Interviewer: How does a nanobody grip a site where greasy helical side chains sit among charged groups and exposed loop backbone? Our target is a helix-turn-helix protein from Chitinophaga.

Target: MAGKKSEKLDQEYYKRLGKRIKDLRISAGYKNADFFAYDHGIGRSQYSEYERGKDMRLSTLRKLAVAHGITVDVLLKGLA

Starting nanobody, numbered sequentially: QVQLQESGGGLVQPGGSLRLSCAASGLTSSIYAMGWFRQAPGKEREFVAMILVGLDLTDYADSVKGRFTISRDNGKNTVYLQMDSLKPEDTAVYYCAASSRAGGYSFLPSFYDSWGQGTQVTVSS

Predicted structure:
């Protein structure tokens, strides 16, 4: 029961991150998520899952930060 | 395609404040990021601050954190650098920069594809 509430809070955080990543992609001029993923070396099927709130490896998070020219701390700013 | 014009530079005493402005014109809808760099005599151009235009996410060089603030005017294509608690080592020509694309590192000049002409900031007693 406590574990299910904790998982729900984690999923809400991942969804906020996913929305930010999507917003950054669109702001960068990528209408198509697959093109963004291809251009930045991220698996296309996995990338669209990240935008929808899938948890990711730290290495993937660092790739996303680099793709947008920022550091990880900037990418995560204000999501908590 | 994007033209940048800095203003607001000048002479100020240590501990003083200045606000730099950078007005963008041309294909401004293509701007993804804007930033400030500075170059002191005999030194390489160094990163100061940047802002991602769409989400207003900001970052700063360690040497200016807590003293400088980058901001943007939503109604205009203008970016500001508020510089407080100025020190002699902040003396430099300050350049505005813009990028129309993602990818790479925004603390490197190569990230930016448009540059202003620069504005002199001098901090001395």
């Amino acid at each position: 029961m406590a574990g299910k509430k904790s998982e729900k809070l984690d999923q809400e955080y991942y969804k906020r991150l996913g929305k930010r990543i999507k917003d950054l992609r669109i702001s960068a001029g990528y209408k198509n998520a697959d093109f963004f993923a291809y251009d930045h070396g991220i698996g296309r099927s996995q990338y669209s899952e990240y935008e929808r709130g899938k948890d990711m490896r730290l290495s993937t998070l660092r790739k996303l930060a680099v793709a947008h020219g920022i550091t990880v701390d900037v990418l995560l700013k204000g999501l908590a | 395609q994007v033209q940048l014009q800095e203003s607001g530079g000048g002479l100020v005493q240590p501990g003083g404040s200045l606000r730099l402005s950078c007005a963008a014109s041309g294909l401004t809808s293509s701007i993804y990021a804007m930033g400030w760099f500075r170059q002191a005599p005999g030194k390489e151009r160094e990163f100061v601050a940047m802002i991602l235009v769409g989400l207003d996410l900001t970052d700063y060089a360690d040497s200016v954190k807590g003293r400088f603030t980058i901001s943007r005017d939503n109604g205009k294509n203008t970016v500001y650098l508020q510089m407080d608690s100025l020190k002699p080592e902040d003396t430099a020509v300050y350049y505005c920069a813009a990028s129309s694309r993602a990818g790479g590192y925004s603390f490197l000049p190569s990230f930016y594809d448009s540059w202003g002409q620069g504005t002199q900031v001098t901090v001395s007693s």

Designer: It has to cover nonpolar surface while satisfying the polar groups it buries. Here CDR1 meets the target's Ala28 and His68, CDR2 covers Leu24, Ile70 and Val74, and CDR3 hydrogen-bonds to backbone from Val66 to Gly69. Every structure and every rise, fall or tie in binding is a computational estimate, not a measurement.

Interviewer: Take L52I, G54K, R101H and Y105W. Leu52 touches the target's Ile70, Gly54 grazes Ser27, Tyr105 meets Val66, and Arg101 has no lasting contact.

Designer: Computed binding goes up, making this the parent sequence. Ile52 adds the target's Leu24, Lys54 rests against Ser27, Trp105 keeps Val66, and His101 stays unengaged. Fuller surface coverage may help, though no single substitution can be credited.

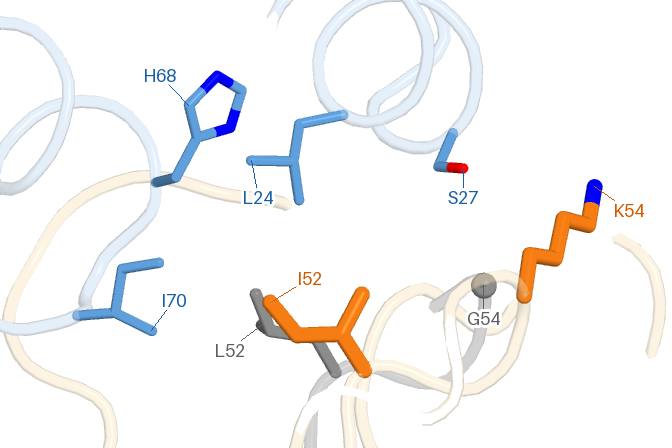
L52I and G54K near target Leu24, Ser27 and Ile70, with old side chains gray, new ones orange and target residues blue. The close-ups each come from a single predicted structure, whose polar contacts are dashed; only those that persist from model to model count as bonds in the text.

Interviewer: And T58Y with F111H? Thr58's backbone hydrogen-bonds to the target's Lys77, while Phe111 brushes Gly69.

Designer: Computed binding goes down. Tyr58 keeps that bond and leans on Lys77, but His111 makes no stable contact, and the binder's Leu57 shifts from target Val74 toward Arg20 and Leu24. These contacts offer no clear cause.

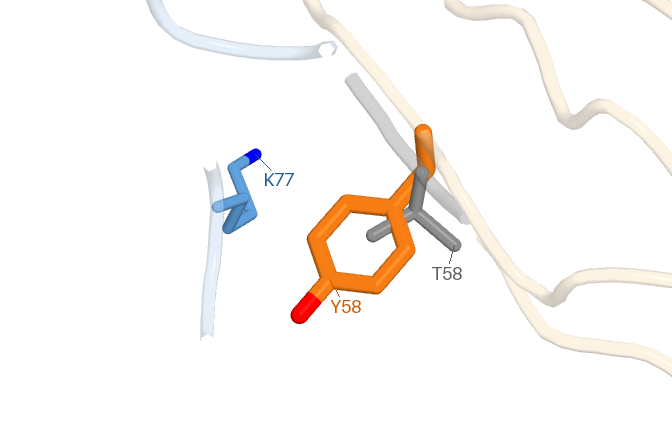
T58Y beside target Lys77.

Interviewer: What about Y32F and D59T? Tyr32 lies against the target's Ser27 and Ala28 and hydrogen-bonds to His68. Asp59 touches Val74.

Designer: This mutant lowers computed binding. Phe32 keeps those neighbors but, lacking a hydroxyl, cannot hydrogen-bond to His68, and Thr59 hardly reaches Val74. Either loss could contribute.

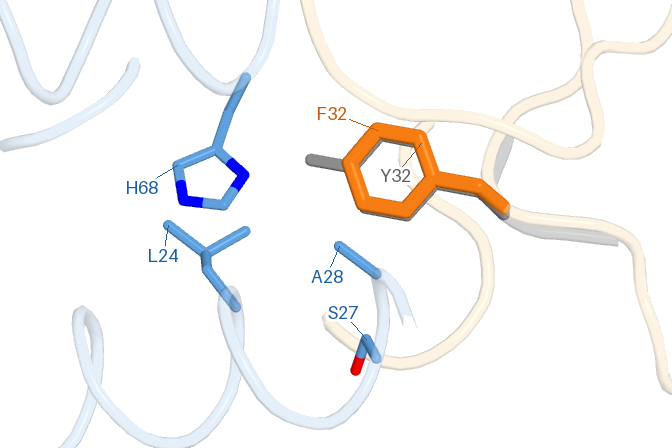
Y32F among target Leu24, Ser27, Ala28 and His68.

Interviewer: Consider D59Y, G104W, W105Y and S106R. Asp59 and Trp105 touch the target's Val74 and Val66, while Gly104 and Ser106 hydrogen-bond to Gly69.

Designer: Computed binding drops sharply, and no reliable complex emerges. CDR3 runs close to the target's backbone here, so bulky tryptophan and arginine may not fit. The parent sequence stays.

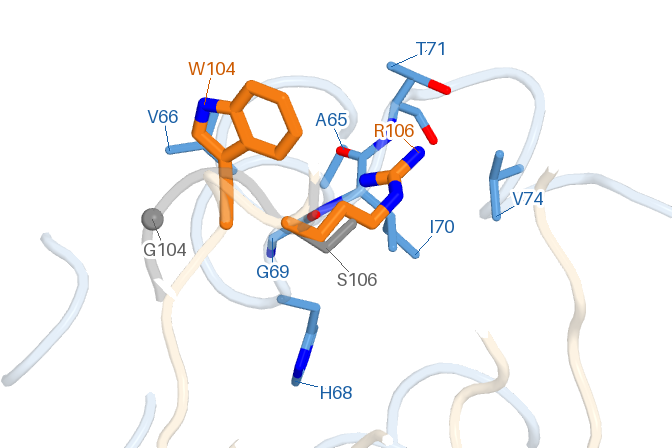
G104W and S106R laid onto the earlier pose, near target Val66, Gly69 and Ile70.

Interviewer: How about G104P and S106G, replacing those same partners of the target's Gly69?

Designer: Computed binding is essentially unchanged, so the parent sequence stands. Pro104, which has no backbone NH, loses its bond and only skims target Val66, Ala67 and Gly69. Gly106 retains the backbone bond, and the binder's Met50 touches target Ile70, perhaps compensating.

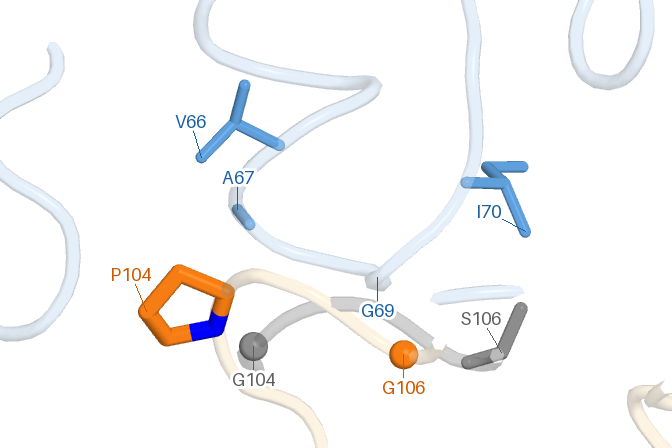
G104P and S106G near target Val66, Ala67 and Gly69.

Interviewer: Suppose Y32F comes with L57F. Tyr32 hydrogen-bonds to the target's His68, and Leu57 sits against Val74.

Designer: There is a steep fall in computed binding, with no trustworthy placement. A rigid ring at 57 may fit poorly where leucine sits, though the missing hydroxyl could also matter.

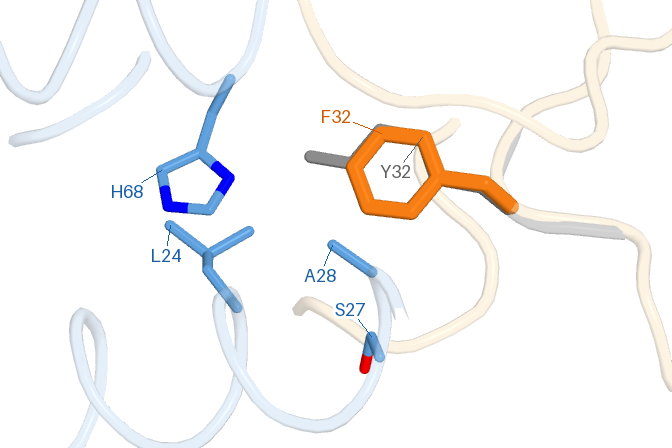
Y32F laid onto the earlier pose, beside target Ser27, Ala28 and His68.

Interviewer: And L57W with G103L? Leu57 touches the target's Val74, and Gly103 makes a backbone bond with Ala67.

Designer: Computed binding again goes far down, leaving the arrangement uncertain. Both substitutions add bulk where the chains already meet, so crowding is plausible.

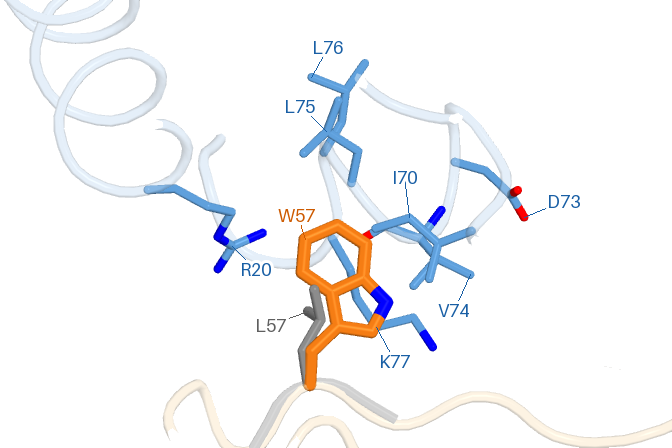
L57W laid onto the earlier pose, near target Arg20, Ile70 and Val74.

Interviewer: What do Y32N and L55N do? Tyr32 covers the target's Ser27 and Ala28, and Leu55 lies against Asp23 and Leu24.

Designer: They cut computed binding heavily, and the model finds no convincing complex. Small, polar asparagine probably cannot replace the nonpolar surface laid against this helix.

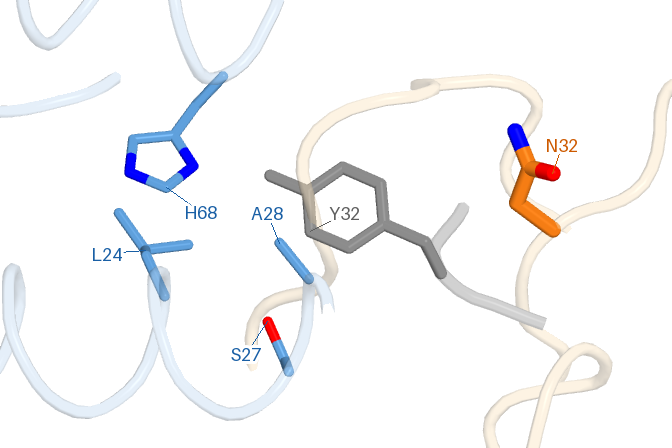
Y32N near target Leu24, Ser27, Ala28 and His68.

Interviewer: Take M50W and S106G. Met50 grazes the target's Ile70, and Ser106 hydrogen-bonds to Gly69.

Designer: Down goes computed binding. Trp50 settles against Ile70, but Gly106 loses its bond, and the binder's Tyr32 and Ile52 give up hydrogen bonding to His68 and contact with Ile70, respectively. Since Gly106 holds its bond in the earlier mutant, the large ring may be displacing its neighbors.

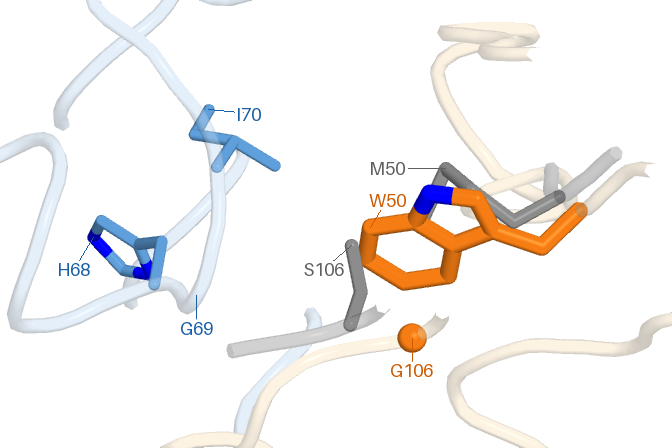
M50W and S106G near target His68, Gly69 and Ile70.

Interviewer: What of L55T and W105N? Leu55 contacts the target's Asp23 and Leu24, and Trp105 covers Val66.

Designer: Computed binding falls a long way, without a dependable structure. Both replacements are smaller and more polar, which likely leaves Leu24 and Val66 poorly covered.

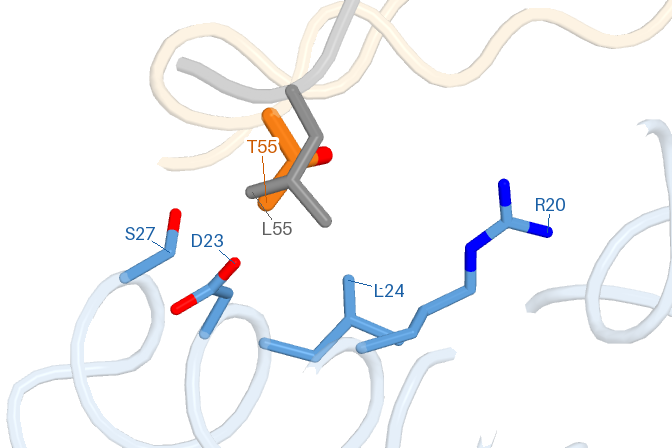
L55T near target Arg20, Asp23 and Leu24.

Interviewer: And L55E with F111H? Leu55 has those same neighbors, and Phe111 lightly touches the target's Gly69.

Designer: The loss in computed binding is large, and the placement unresolved. Glutamate would put negative charge beside the target's Asp23 and greasy Leu24, a likely mismatch despite nearby Arg20.

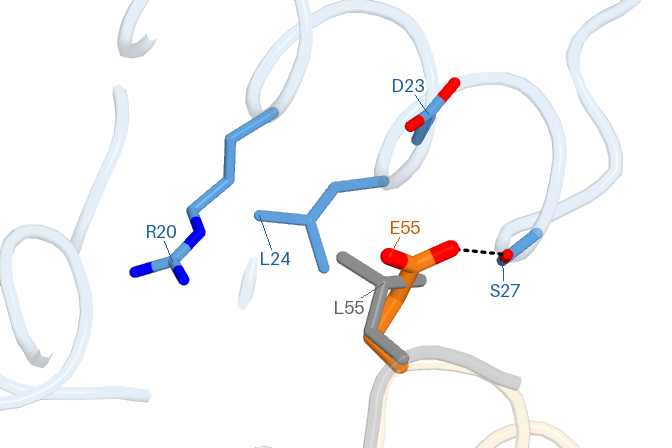
L55E near target Arg20, Asp23 and Leu24.

Interviewer: Now Y32F with S106A. Tyr32 hydrogen-bonds to the target's His68, and Ser106 to Gly69.

Designer: Computed binding goes up, and this becomes the parent sequence. Phe32 reaches target Leu24 as well as Ser27, Ala28 and His68. Ala106 keeps the backbone bond, and Trp105 adds Gly69, although Gly103 loses its bond to Ala67. Nonpolar contact may outweigh the lost hydroxyls, but the earlier Y32F mutants suggest that its partner substitution matters.

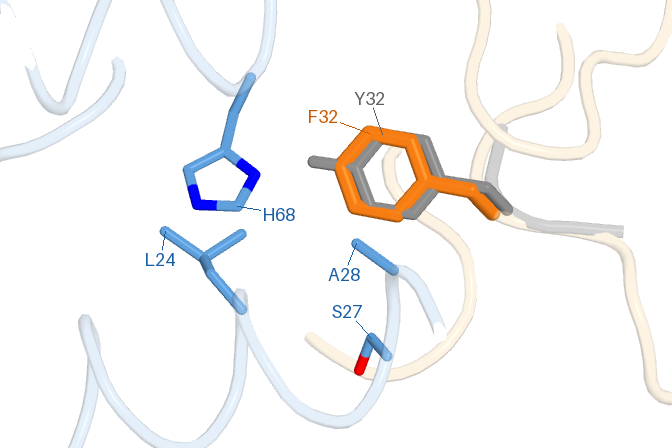
Y32F among target Leu24, Ser27, Ala28 and His68.

Interviewer: How do L55Y and T58E fare? Leu55 rests on the target's Asp23 and Leu24, and Thr58's backbone bonds to Lys77.

Designer: Computed binding plunges, and no credible complex is predicted. Tyrosine may be too large for that spot on the helix, and any attraction between Glu58 and Lys77 fails to compensate.

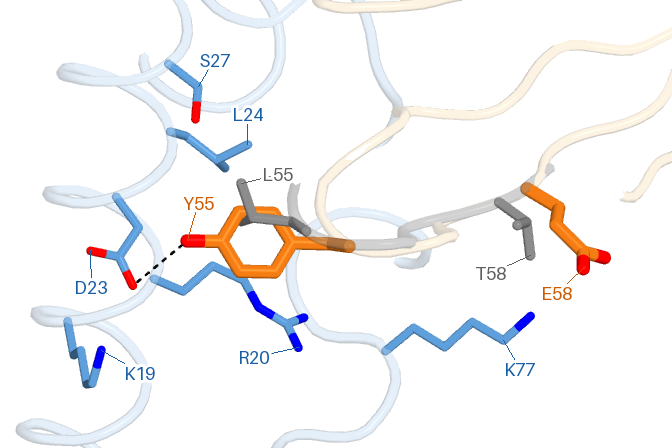
L55Y and T58E near target Asp23, Leu24 and Lys77.

Interviewer: Consider F32I and L55M. Phe32 spans the target's Leu24, Ser27, Ala28 and His68, while Leu55 meets Asp23 and Leu24.

Designer: Computed binding goes down substantially. Met55 preserves leucine's contacts, but Ile32 retains only Ala28. That points to the missing ring, without isolating it.

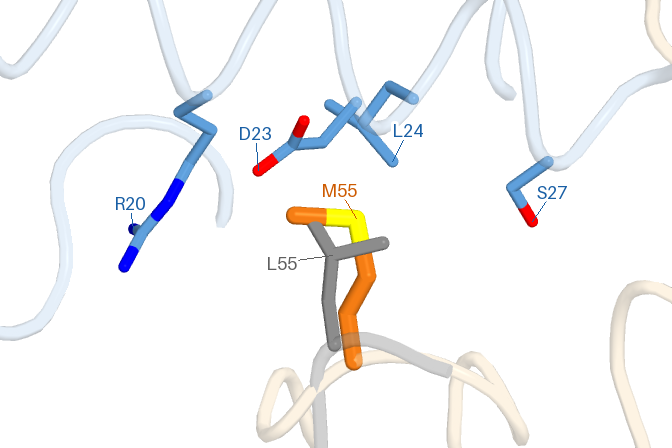
L55M near target Asp23 and Leu24.

Interviewer: What about L55I and S99G? Leu55 still touches the target's Asp23 and Leu24, and Ser99 has no regular partner.

Designer: Computed binding rises sharply, giving a new parent sequence. Ile55 keeps the same neighbors and Gly99 stays unengaged, but the binder's His101 now hydrogen-bonds to target His68 and the backbone of Ala67. Glycine may let CDR3 settle differently, or isoleucine may fit more snugly.

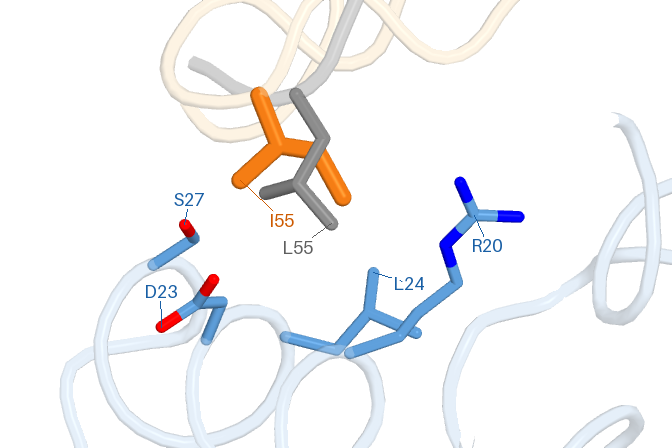
L55I near target Asp23 and Leu24.

Interviewer: And F32T with F107Y? Phe32 bridges the target's Leu24, Ser27, Ala28 and His68, and Phe107 skims Thr71.

Designer: This pair sends computed binding far down. Thr32 keeps only Ser27 and Ala28, and although Tyr107 reaches target Ile70, the binder's Ile52 loses it. Threonine seems too short to bridge the helices.

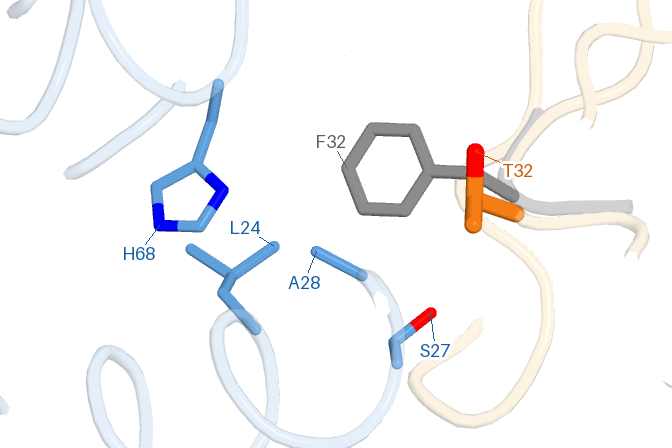
F32T near target Leu24, Ser27, Ala28 and His68.

Interviewer: Take the reversions H101R and W105Y. His101 touches the target's Ala28 and hydrogen-bonds to Ala67 and His68. Trp105 covers Val66, Gly69 and Ile70.

Designer: Computed binding declines. Arg101 keeps Ala28 and Ala67 but trades His68 for target His40, while Tyr105 loses Val66. The shorter histidine and broader tryptophan may suit these spots better.

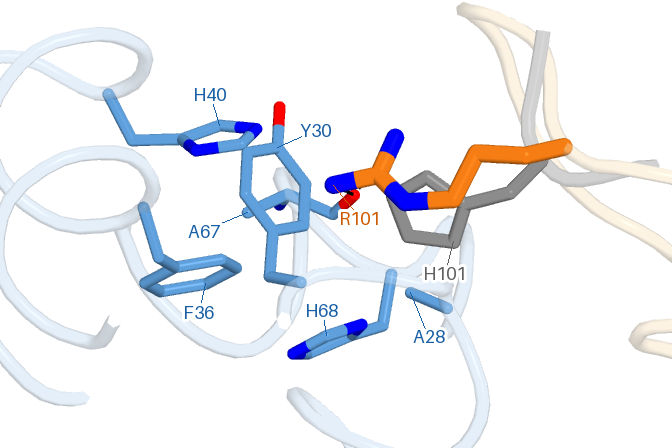
H101R near target Ala28, His40, Ala67 and His68.

Interviewer: What happens with F32E and T58D? Phe32 spans the target's Leu24, Ser27, Ala28 and His68, and Thr58 hydrogen-bonds to Lys77.

Designer: Computed binding goes down steeply. Asp58 forms a salt bridge with Lys77, but Glu32 touches only Ala28. The binder's Ile52 also loses Leu24 and Ile70, and His101 its bond to His68. An ion pair apparently cannot repay the lost nonpolar contact.

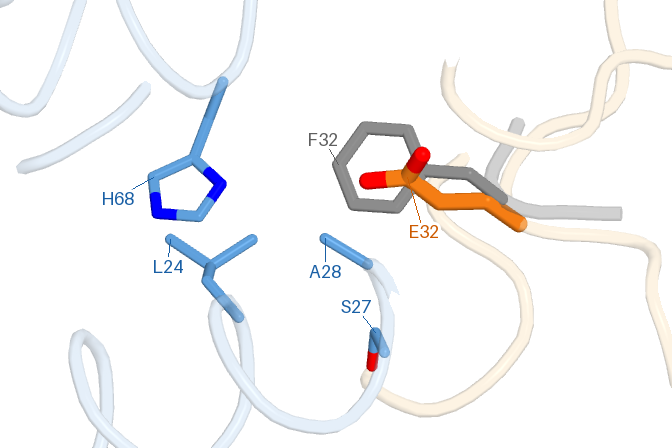
F32E near target Leu24, Ser27, Ala28 and His68.

Interviewer: Which design comes out best overall?

Designer: The one carrying Y32F, L52I, G54K, L55I, S99G, R101H, Y105W and S106A. Its computed binding is far above the starting level, with a confidently modelled interface.

Its sequence is: QVQLQESGGGLVQPGGSLRLSCAASGLTSSIFAMGWFRQAPGKEREFVAMIIVKIDLTDYADSVKGRFTISRDNGKNTVYLQMDSLKPEDTAVYYCAAGSHAGGWAFLPSFYDSWGQGTQVTVSS

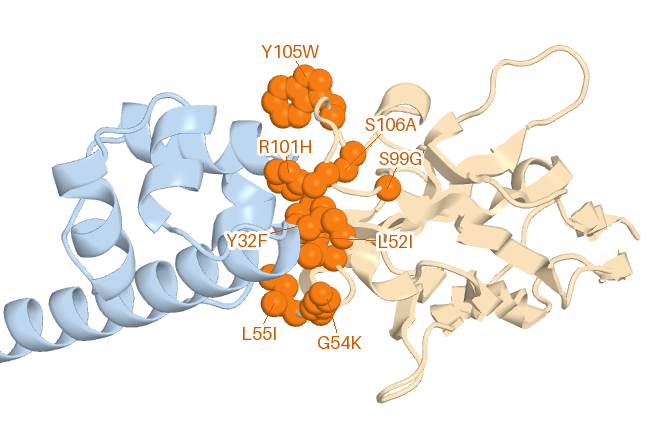
The whole final complex, with the target pale blue, the binder pale orange and side chains that differ from the start as orange spheres.

Interviewer: So what does this target want from a binder?

Designer: The predictions favor an aromatic ring at binder position 32, spanning target Leu24, Ala28 and His68, and branched aliphatic side chains at 52, 55 and 57 over Leu24, Ile70 and Val74. Thr58 hydrogen-bonds to target Lys77. In CDR3 they favor histidine at 101 for target Ala67 and His68, tryptophan at 105 over Val66 and Ile70, and small residues at 99 and 106, with 106 holding a backbone bond to Gly69.

Because substitutions come in groups, individual preferences remain inferences. Still, the predictions argue against nonaromatic residues at 32, polar or aromatic ones at 55, rings at 50 and 57, and bulk at 103, 104 and 106, where the binder runs close to the target's backbone.